Interviewer: How does a binder cover exposed hydrophobic side chains on a beta sheet while satisfying the backbone groups and charges around them? That is the problem at this site on ThiS, a sulfur carrier protein from Belliella.

The target sequence is: MDFTVNSEAVHISETCTITQLLQDHLNQSPKGIAIAINQTVIPKNEWDNTAISAGDNIILIKATQGG

The starting minibinder is: DIYNFLKKDDQWEPEGKPKKMDEGEYVFKLVFKKTGDVLFLYIRDPDGSDDENSPISITAVDAKGPSKQKTYKVKKKKAKKLIKKLLKKAAKQQ

Backbone model:
Amino acid sequence: MDFTVNSEAVHISETCTITQLLQDHLNQSPKGIAIAINQTVIPKNEWDNTAISAGDNIILIKATQGG
Amino acid sequence: DIYNFLKKDDQWEPEGKPKKMDEGEYVFKLVFKKTGDVLFLYIRDPDGSDDENSPISITAVDAKGPSKQKTYKVKKKKAKKLIKKLLKKAAKQQ
């Protein structure tokens, strides 16, 4: 499936949750970040149970440099 | 409190209550009243201190250009003044 992270295209051949995206595909620590999907902020306690859909626009917000 | 401060702004409207990301970490979604454009403010208070001189961080993100994020470190007592400046800057880019 295809979606965007900070306006950059990402392709993943399997289903994934927000947690799996961060861990397995982005190698991103969950600390000091916030996530919005289609302009909806997703609290961290929902990341394990929030699936990403084809065509989603994901905004990854980093509190530190590198964002 | 920052939510009540944001509700009083004449150009931006908070959409819903802030979302908690972790202890002392919240995201505010703001909508520009004239255009519907979205600004996110990610506010982190890492030490949770009552000291108004303690530092916090504020990350501002325009939903139309999320790769251009900027993080500011400020004292708690100056947070509202910085937020007002960020909202005015973002409004000019509309």

Designer: It begins by laying its own sheet across the site, with binder Phe40 and Tyr42 over target Ala34, Val41 and Ile61. Every structure and binding outcome here comes from a prediction model, with nothing measured.

Interviewer: So if I change binder Asp1 to Ser and Tyr42 to Phe, does binding go down?

Designer: No, it is predicted to go up. Position 1 has no stable contact either way. Phe42 gives up tyrosine's hydrogen bond to the target Ile33 backbone but still covers target Gly32, Ile33, Ala34, Ile61 and Ala63, and binder Arg44 now reaches Gly32. This largely nonpolar patch may suit a plain ring, though neither change is tested alone. Both carry forward as the best design so far.

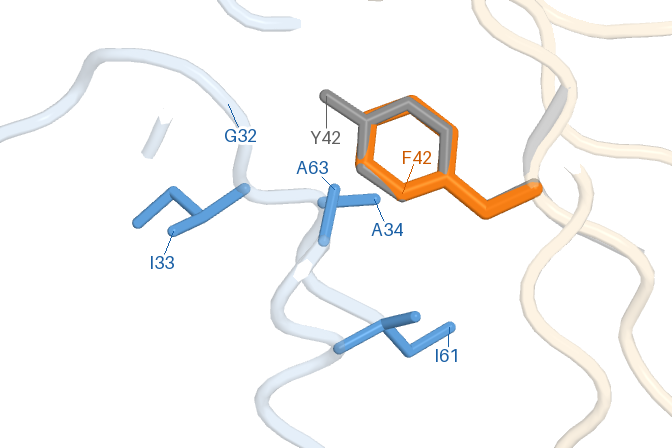
Binder Tyr42 to Phe beside target Ile33, Ala34 and Ile61, with the old side chain gray, the new one orange and target residues blue. In every panel, a dashed line is a polar contact in that particular model; the description keeps to bonds found in a majority of the models.

Interviewer: What would you expect from Lys20 to Phe, Phe40 to Tyr, Thr59 to Ile and Val61 to Pro?

Designer: Weaker binding, likely. Binder Ile59 adds contact with target Ala63, but Tyr40 loses target Gln39 and Val41, and Pro61 loses target Ile61. Proline also lacks the backbone NH used in strand pairing, so it may disturb the binder's sheet.

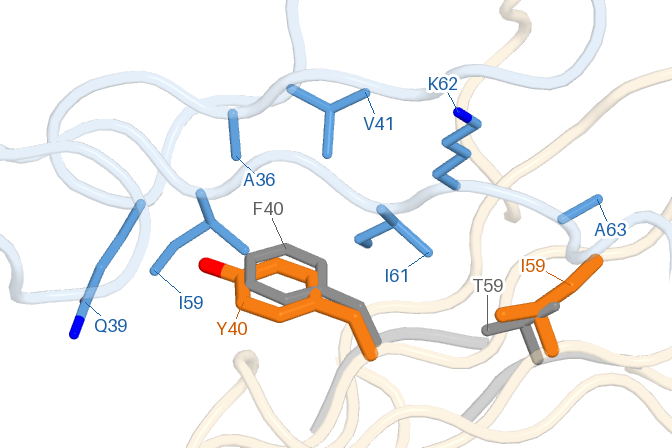
Binder Phe40 to Tyr and Thr59 to Ile, with target Gln39, Val41, Ile61 and Ala63.

Interviewer: What do Met21 to Leu, Asp22 to Gln, Thr59 to Asp and Thr71 to Ser do to binding?

Designer: They sharply weaken predicted binding. Binder Met21 spans target Ala34, Pro43 and Trp47, whereas leucine keeps only Ala34. Neutral Gln22 loses the salt bridge to target Lys44, and Asp59 gives up threonine's packing against target Ile61, a poor partner for a charge.

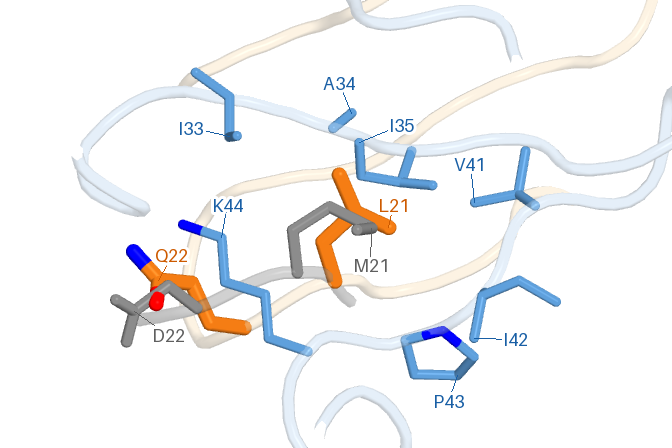
Binder Met21 to Leu and Asp22 to Gln, near target Ala34, Pro43 and Lys44.

Interviewer: Is the mutant with Lys20 to Met, Lys29 to His, Phe42 to Asn and Lys73 to Thr a gain or a loss?

Designer: A large predicted loss. Small, polar Asn42 retains only target Ile61 from the patch the ring covers. Binder His29 also loses lysine's hydrogen bond to the target Gln39 backbone, perhaps for lack of reach.

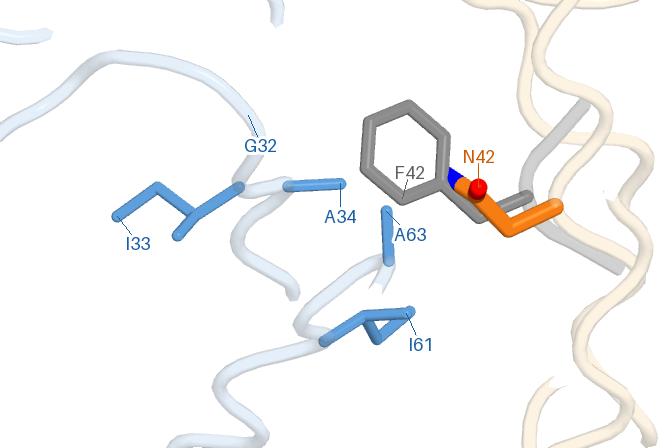
Binder Phe42 to Asn, with target Gly32, Ile33, Ala34, Ile61 and Ala63.

Interviewer: Would Met21 to Glu, Phe42 to Tyr, Arg44 to Glu and Ser54 to Ala make the binder better?

Designer: Probably not; the prediction is worse. Binder Glu21 trades packing against target Pro43 and Trp47 for contact with Lys44, including a hydrogen bond to its backbone. That lysine's salt bridge moves from binder Asp22 to Glu25. Tyr42 keeps the ring's contacts, but Glu44 only grazes target Gly32 and Ala63, where arginine rests.

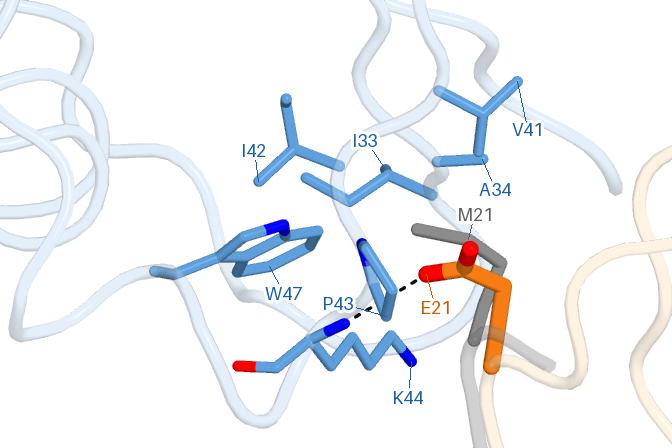
Binder Met21 to Glu, among target Ala34, Pro43, Lys44 and Trp47.

Interviewer: If Val27 to Leu, Arg44 to Leu, Ala63 to Leu and Gln69 to Tyr were the only differences from the best design so far, would binding remain the same?

Designer: No, it is expected to decrease. Binder Leu27 gains target Ala34, and Leu63 settles against target Gln39 and Ile59. However, Leu44 loses target Gly32, and of glutamine's hydrogen bonds to the target backbone at Leu60 and Lys62, Tyr69 keeps only the latter. Added hydrophobic contact apparently does not compensate.

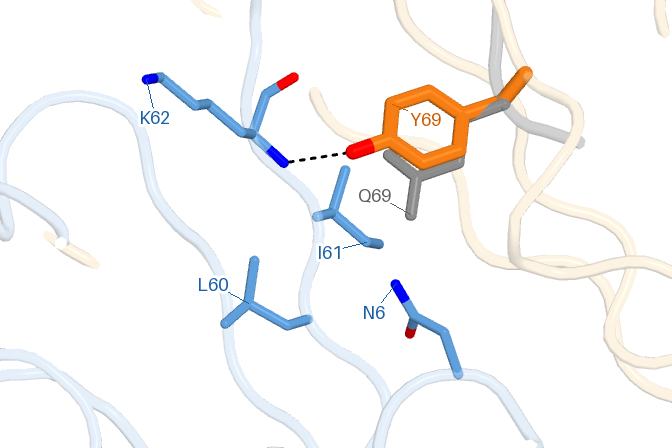
Binder Gln69 to Tyr, alongside target Leu60, Ile61 and Lys62.

Interviewer: If I introduce Lys19 to Tyr and Phe42 to Leu, does binding go down?

Designer: Yes, predicted binding drops. Binder Tyr19 meets target Val41 as lysine does, but Leu42 loses target Gly32, Ile33 and Ala34. I infer that being hydrophobic is not enough at position 42, and that the breadth of a flat ring matters.

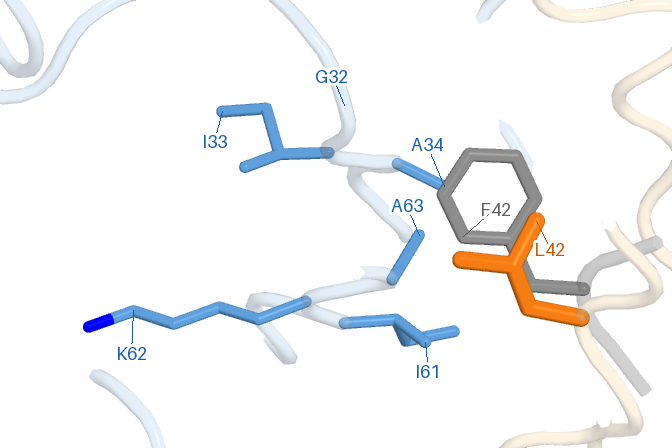
Binder Phe42 to Leu, with target Gly32, Ile33, Ala34 and Ile61.

Interviewer: What should I expect from Lys20 to Leu, Phe42 to Tyr, Arg44 to Trp and Gln69 to Leu?

Designer: Expect much weaker binding. Binder Tyr42 gains hydrogen bonds to the target backbone at Gly32 and Ile33, but Leu69 has no side-chain amide to maintain those at Leu60 and Lys62. Trp44 also loses target Gly32, and binder Phe40 loses target Ile59.

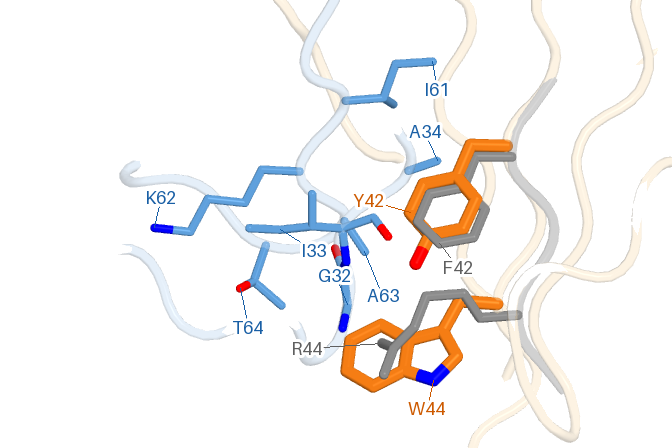
Binder Phe42 to Tyr and Arg44 to Trp, near target Gly32, Ile33 and Ala63.

Interviewer: What do Lys20 to Val and Val27 to Phe do?

Designer: They greatly weaken modelled binding. Position 20 only brushes the target either way, while Phe27 extends from target Val41 to Ala34, Ile35, Ala36 and Ile61. The contacts do not explain the drop, though the ring may crowd an already filled interface.

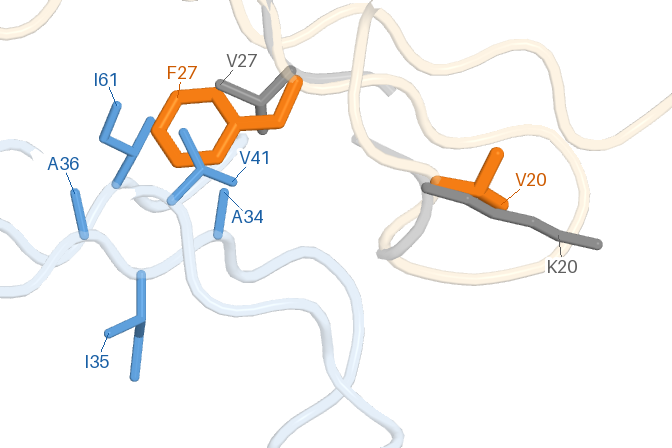
Binder Val27 to Phe and Lys20 to Val, with target Ala34, Ala36, Val41 and Ile61.

Interviewer: In your view, are Met21 to Ile and Val61 to Ile a gain or a loss?

Designer: Seemingly a loss, as computed. Binder Ile61 adds target Ile59, and Ile21 makes a backbone hydrogen bond with target Lys44 but leaves Pro43 and Trp47. Flexible, unbranched methionine may fit there better than a branched side chain.

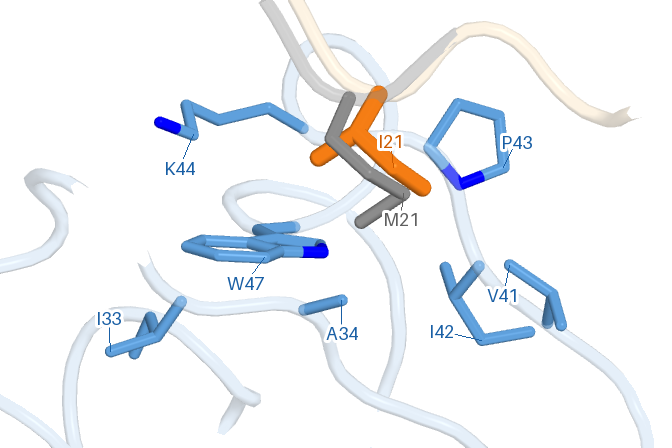
Binder Met21 to Ile, beside target Ala34, Pro43, Lys44 and Trp47.

Interviewer: Would Lys19 to Gln, Lys29 to Leu, Arg44 to Lys and Gln69 to Asp improve the binder?

Designer: Probably not; it is predicted to be far worse. This mutant cannot be placed reliably on the target, so its contacts are unknown. Binder Lys29 and Gln69 both hydrogen-bond to target backbone, and neither replacement side chain normally donates such a bond, which may contribute.

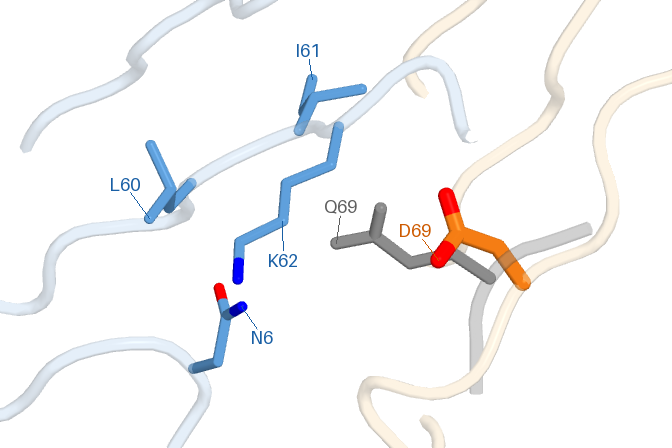
Binder Gln69 to Asp, laid onto the earlier design's pose near target Leu60 and Lys62.

Interviewer: With only Met21 to Asn and Gln69 to Leu, would binding stay the same?

Designer: No, predicted binding falls steeply, and again no trustworthy arrangement emerges. Asparagine is probably a poor substitute for methionine against target Ala34, Pro43 and Trp47, and leucine's side chain cannot reproduce glutamine's hydrogen bonds.

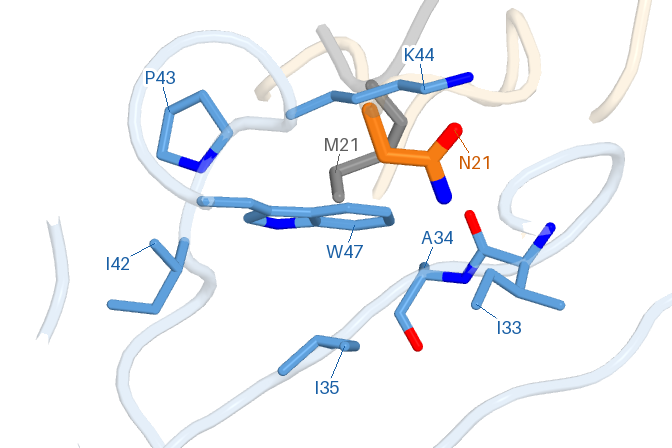
Binder Met21 to Asn, laid onto the earlier design's pose near target Ala34, Pro43 and Trp47.

Interviewer: So if I introduce Glu23 to Pro, Phe28 to Tyr, Asp47 to Ala and Ser67 to Lys, does binding go down?

Designer: No, it goes up in the prediction. Binder Ser67 only skims target Asn6, whereas the longer, positive lysine forms a salt bridge with target Glu8. Binder Lys20 and Thr71 also gain hydrogen bonds to the target backbone at Lys44 and Ala63 respectively, while Arg44 loses target Gly32. The other changed residues make no lasting contact but could act through the fold, so the credit stays shared. All four carry forward in the best design so far.

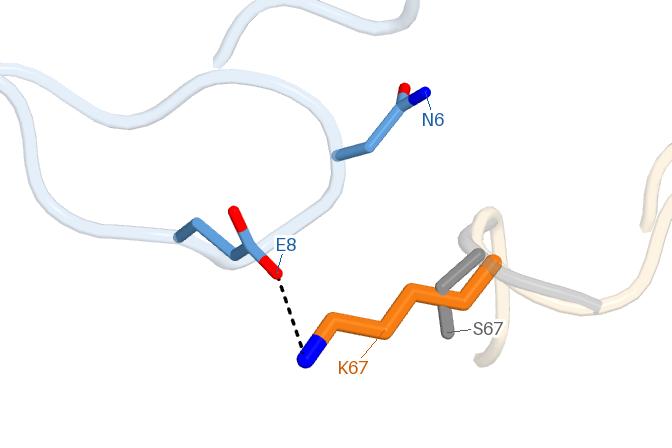
Binder Ser67 to Lys, with target Asn6 and Glu8.

Interviewer: What would you expect from Lys19 to Tyr, Lys20 to Ser, Pro23 to Glu and Phe40 to Ile on that design?

Designer: Expect much weaker binding. Binder Phe40 spans target Ala36, Gln39, Val41, Ile59 and Ile61, while isoleucine reaches only Ile61, suggesting another place that needs a broad ring. Ser20 also lacks the backbone bond to target Lys44.

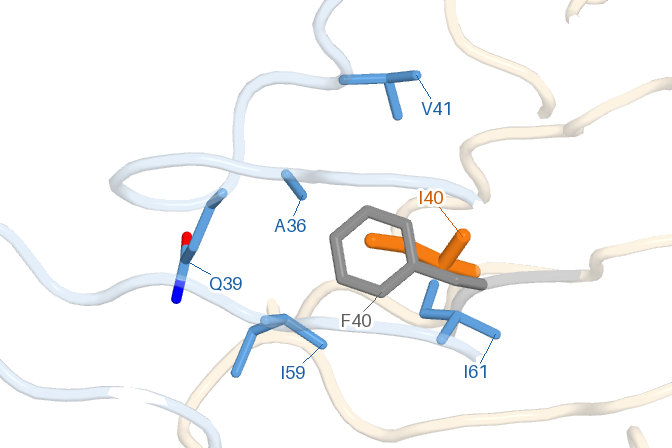
Binder Phe40 to Ile, among target Ala36, Gln39, Val41, Ile59 and Ile61.

Interviewer: What happens to binding with Lys20 to Tyr, Asp22 to Phe, Val38 to Arg and Lys67 to Thr?

Designer: It is predicted to weaken greatly. Binder Phe22 and Thr67 lose the salt bridges to target Lys44 and Glu8, and Tyr20 loses the backbone bond. Arg38 replaces valine's packing against target Gln39 with a hydrogen bond, apparently too little in return.

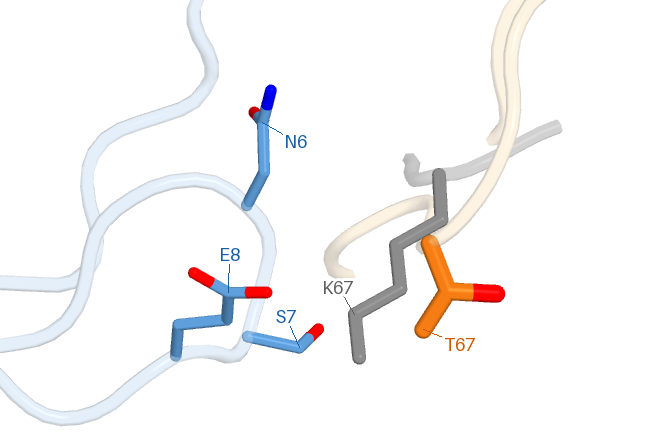
Binder Lys67 to Thr, near target Asn6, Ser7 and Glu8.

Interviewer: Would Phe42 to Ile, Arg44 to Ser, Gln69 to Trp and Thr71 to Phe make it better?

Designer: Probably not; the computed outcome is far worse. Binder Ile42 loses target Gly32, Ile33 and Ala34, and short Ser44 no longer reaches target Ala63. Trp69 and Phe71 still touch the target, but the hydrogen bonds to its backbone at Leu60, Lys62 and Ala63 disappear.

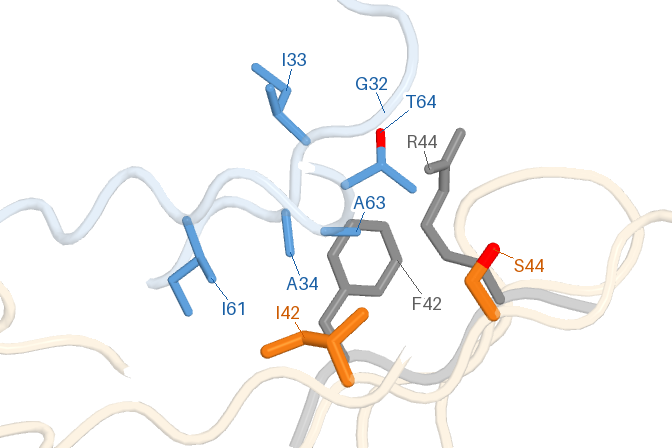
Binder Phe42 to Ile and Arg44 to Ser, with target Gly32, Ile33, Ala34 and Ala63.

Interviewer: If Lys19 to Met, Asp22 to Lys, Lys29 to Thr and Gln69 to Val were the only differences, would binding hold steady?

Designer: No, a large decrease is predicted, with no dependable placement on the target. Binder Lys22 would put a positive charge where aspartate pairs with target Lys44. Thr29 is probably too short to reach the target Gln39 backbone, and Val69 has no polar side-chain group.

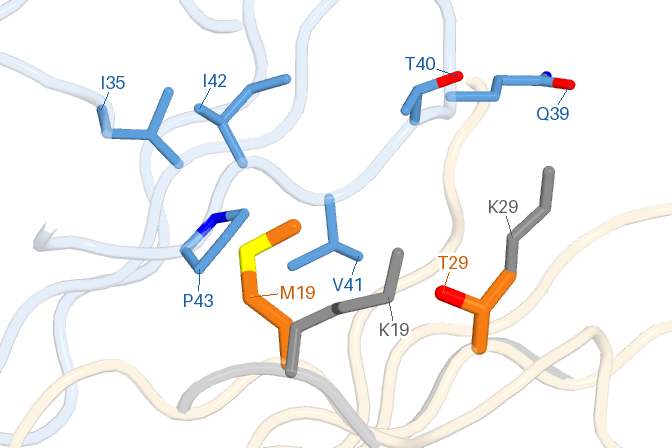
Binder Lys19 to Met and Lys29 to Thr, laid onto the earlier design's pose near target Gln39, Val41 and Pro43.

Interviewer: Which design is best overall?

Designer: The one combining Asp1 to Ser, Glu23 to Pro, Phe28 to Tyr, Tyr42 to Phe, Asp47 to Ala and Ser67 to Lys. It is predicted to be far better than the start, with a confidently modelled interface.

Its sequence is: SIYNFLKKDDQWEPEGKPKKMDPGEYVYKLVFKKTGDVLFLFIRDPAGSDDENSPISITAVDAKGPKKQKTYKVKKKKAKKLIKKLLKKAAKQQ

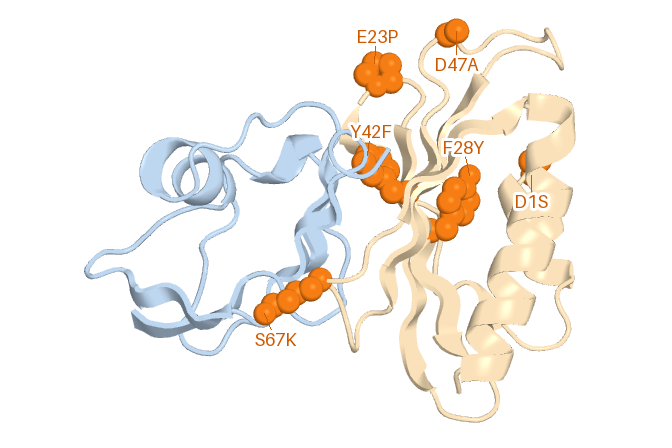
The final complex, with the target pale blue, the binder pale orange and side chains that differ from the start as orange spheres.

Interviewer: What does this target want from a binder?

Designer: The predictions favor phenylalanines at binder positions 40 and 42, covering the hydrophobic surface around target Ile61, with a small valine at binder position 27 and flexible Met21 against target Ala34 and Pro43. Around that core, they favor hydrogen-bonding side chains that meet exposed backbone: binder Lys29 at target Gln39, Gln69 at target Leu60 and Lys62, and Thr71 at target Ala63. Complementary charges complete the rim, with binder Asp22 facing target Lys44 and binder Lys67 facing target Glu8.

Because the changes come in groups, each preference is an inference. The mutants argue against shrinking the central rings, adding bulk at position 27, putting proline in a contacting strand, and trading hydrogen bonds or salt bridges for extra hydrophobic surface.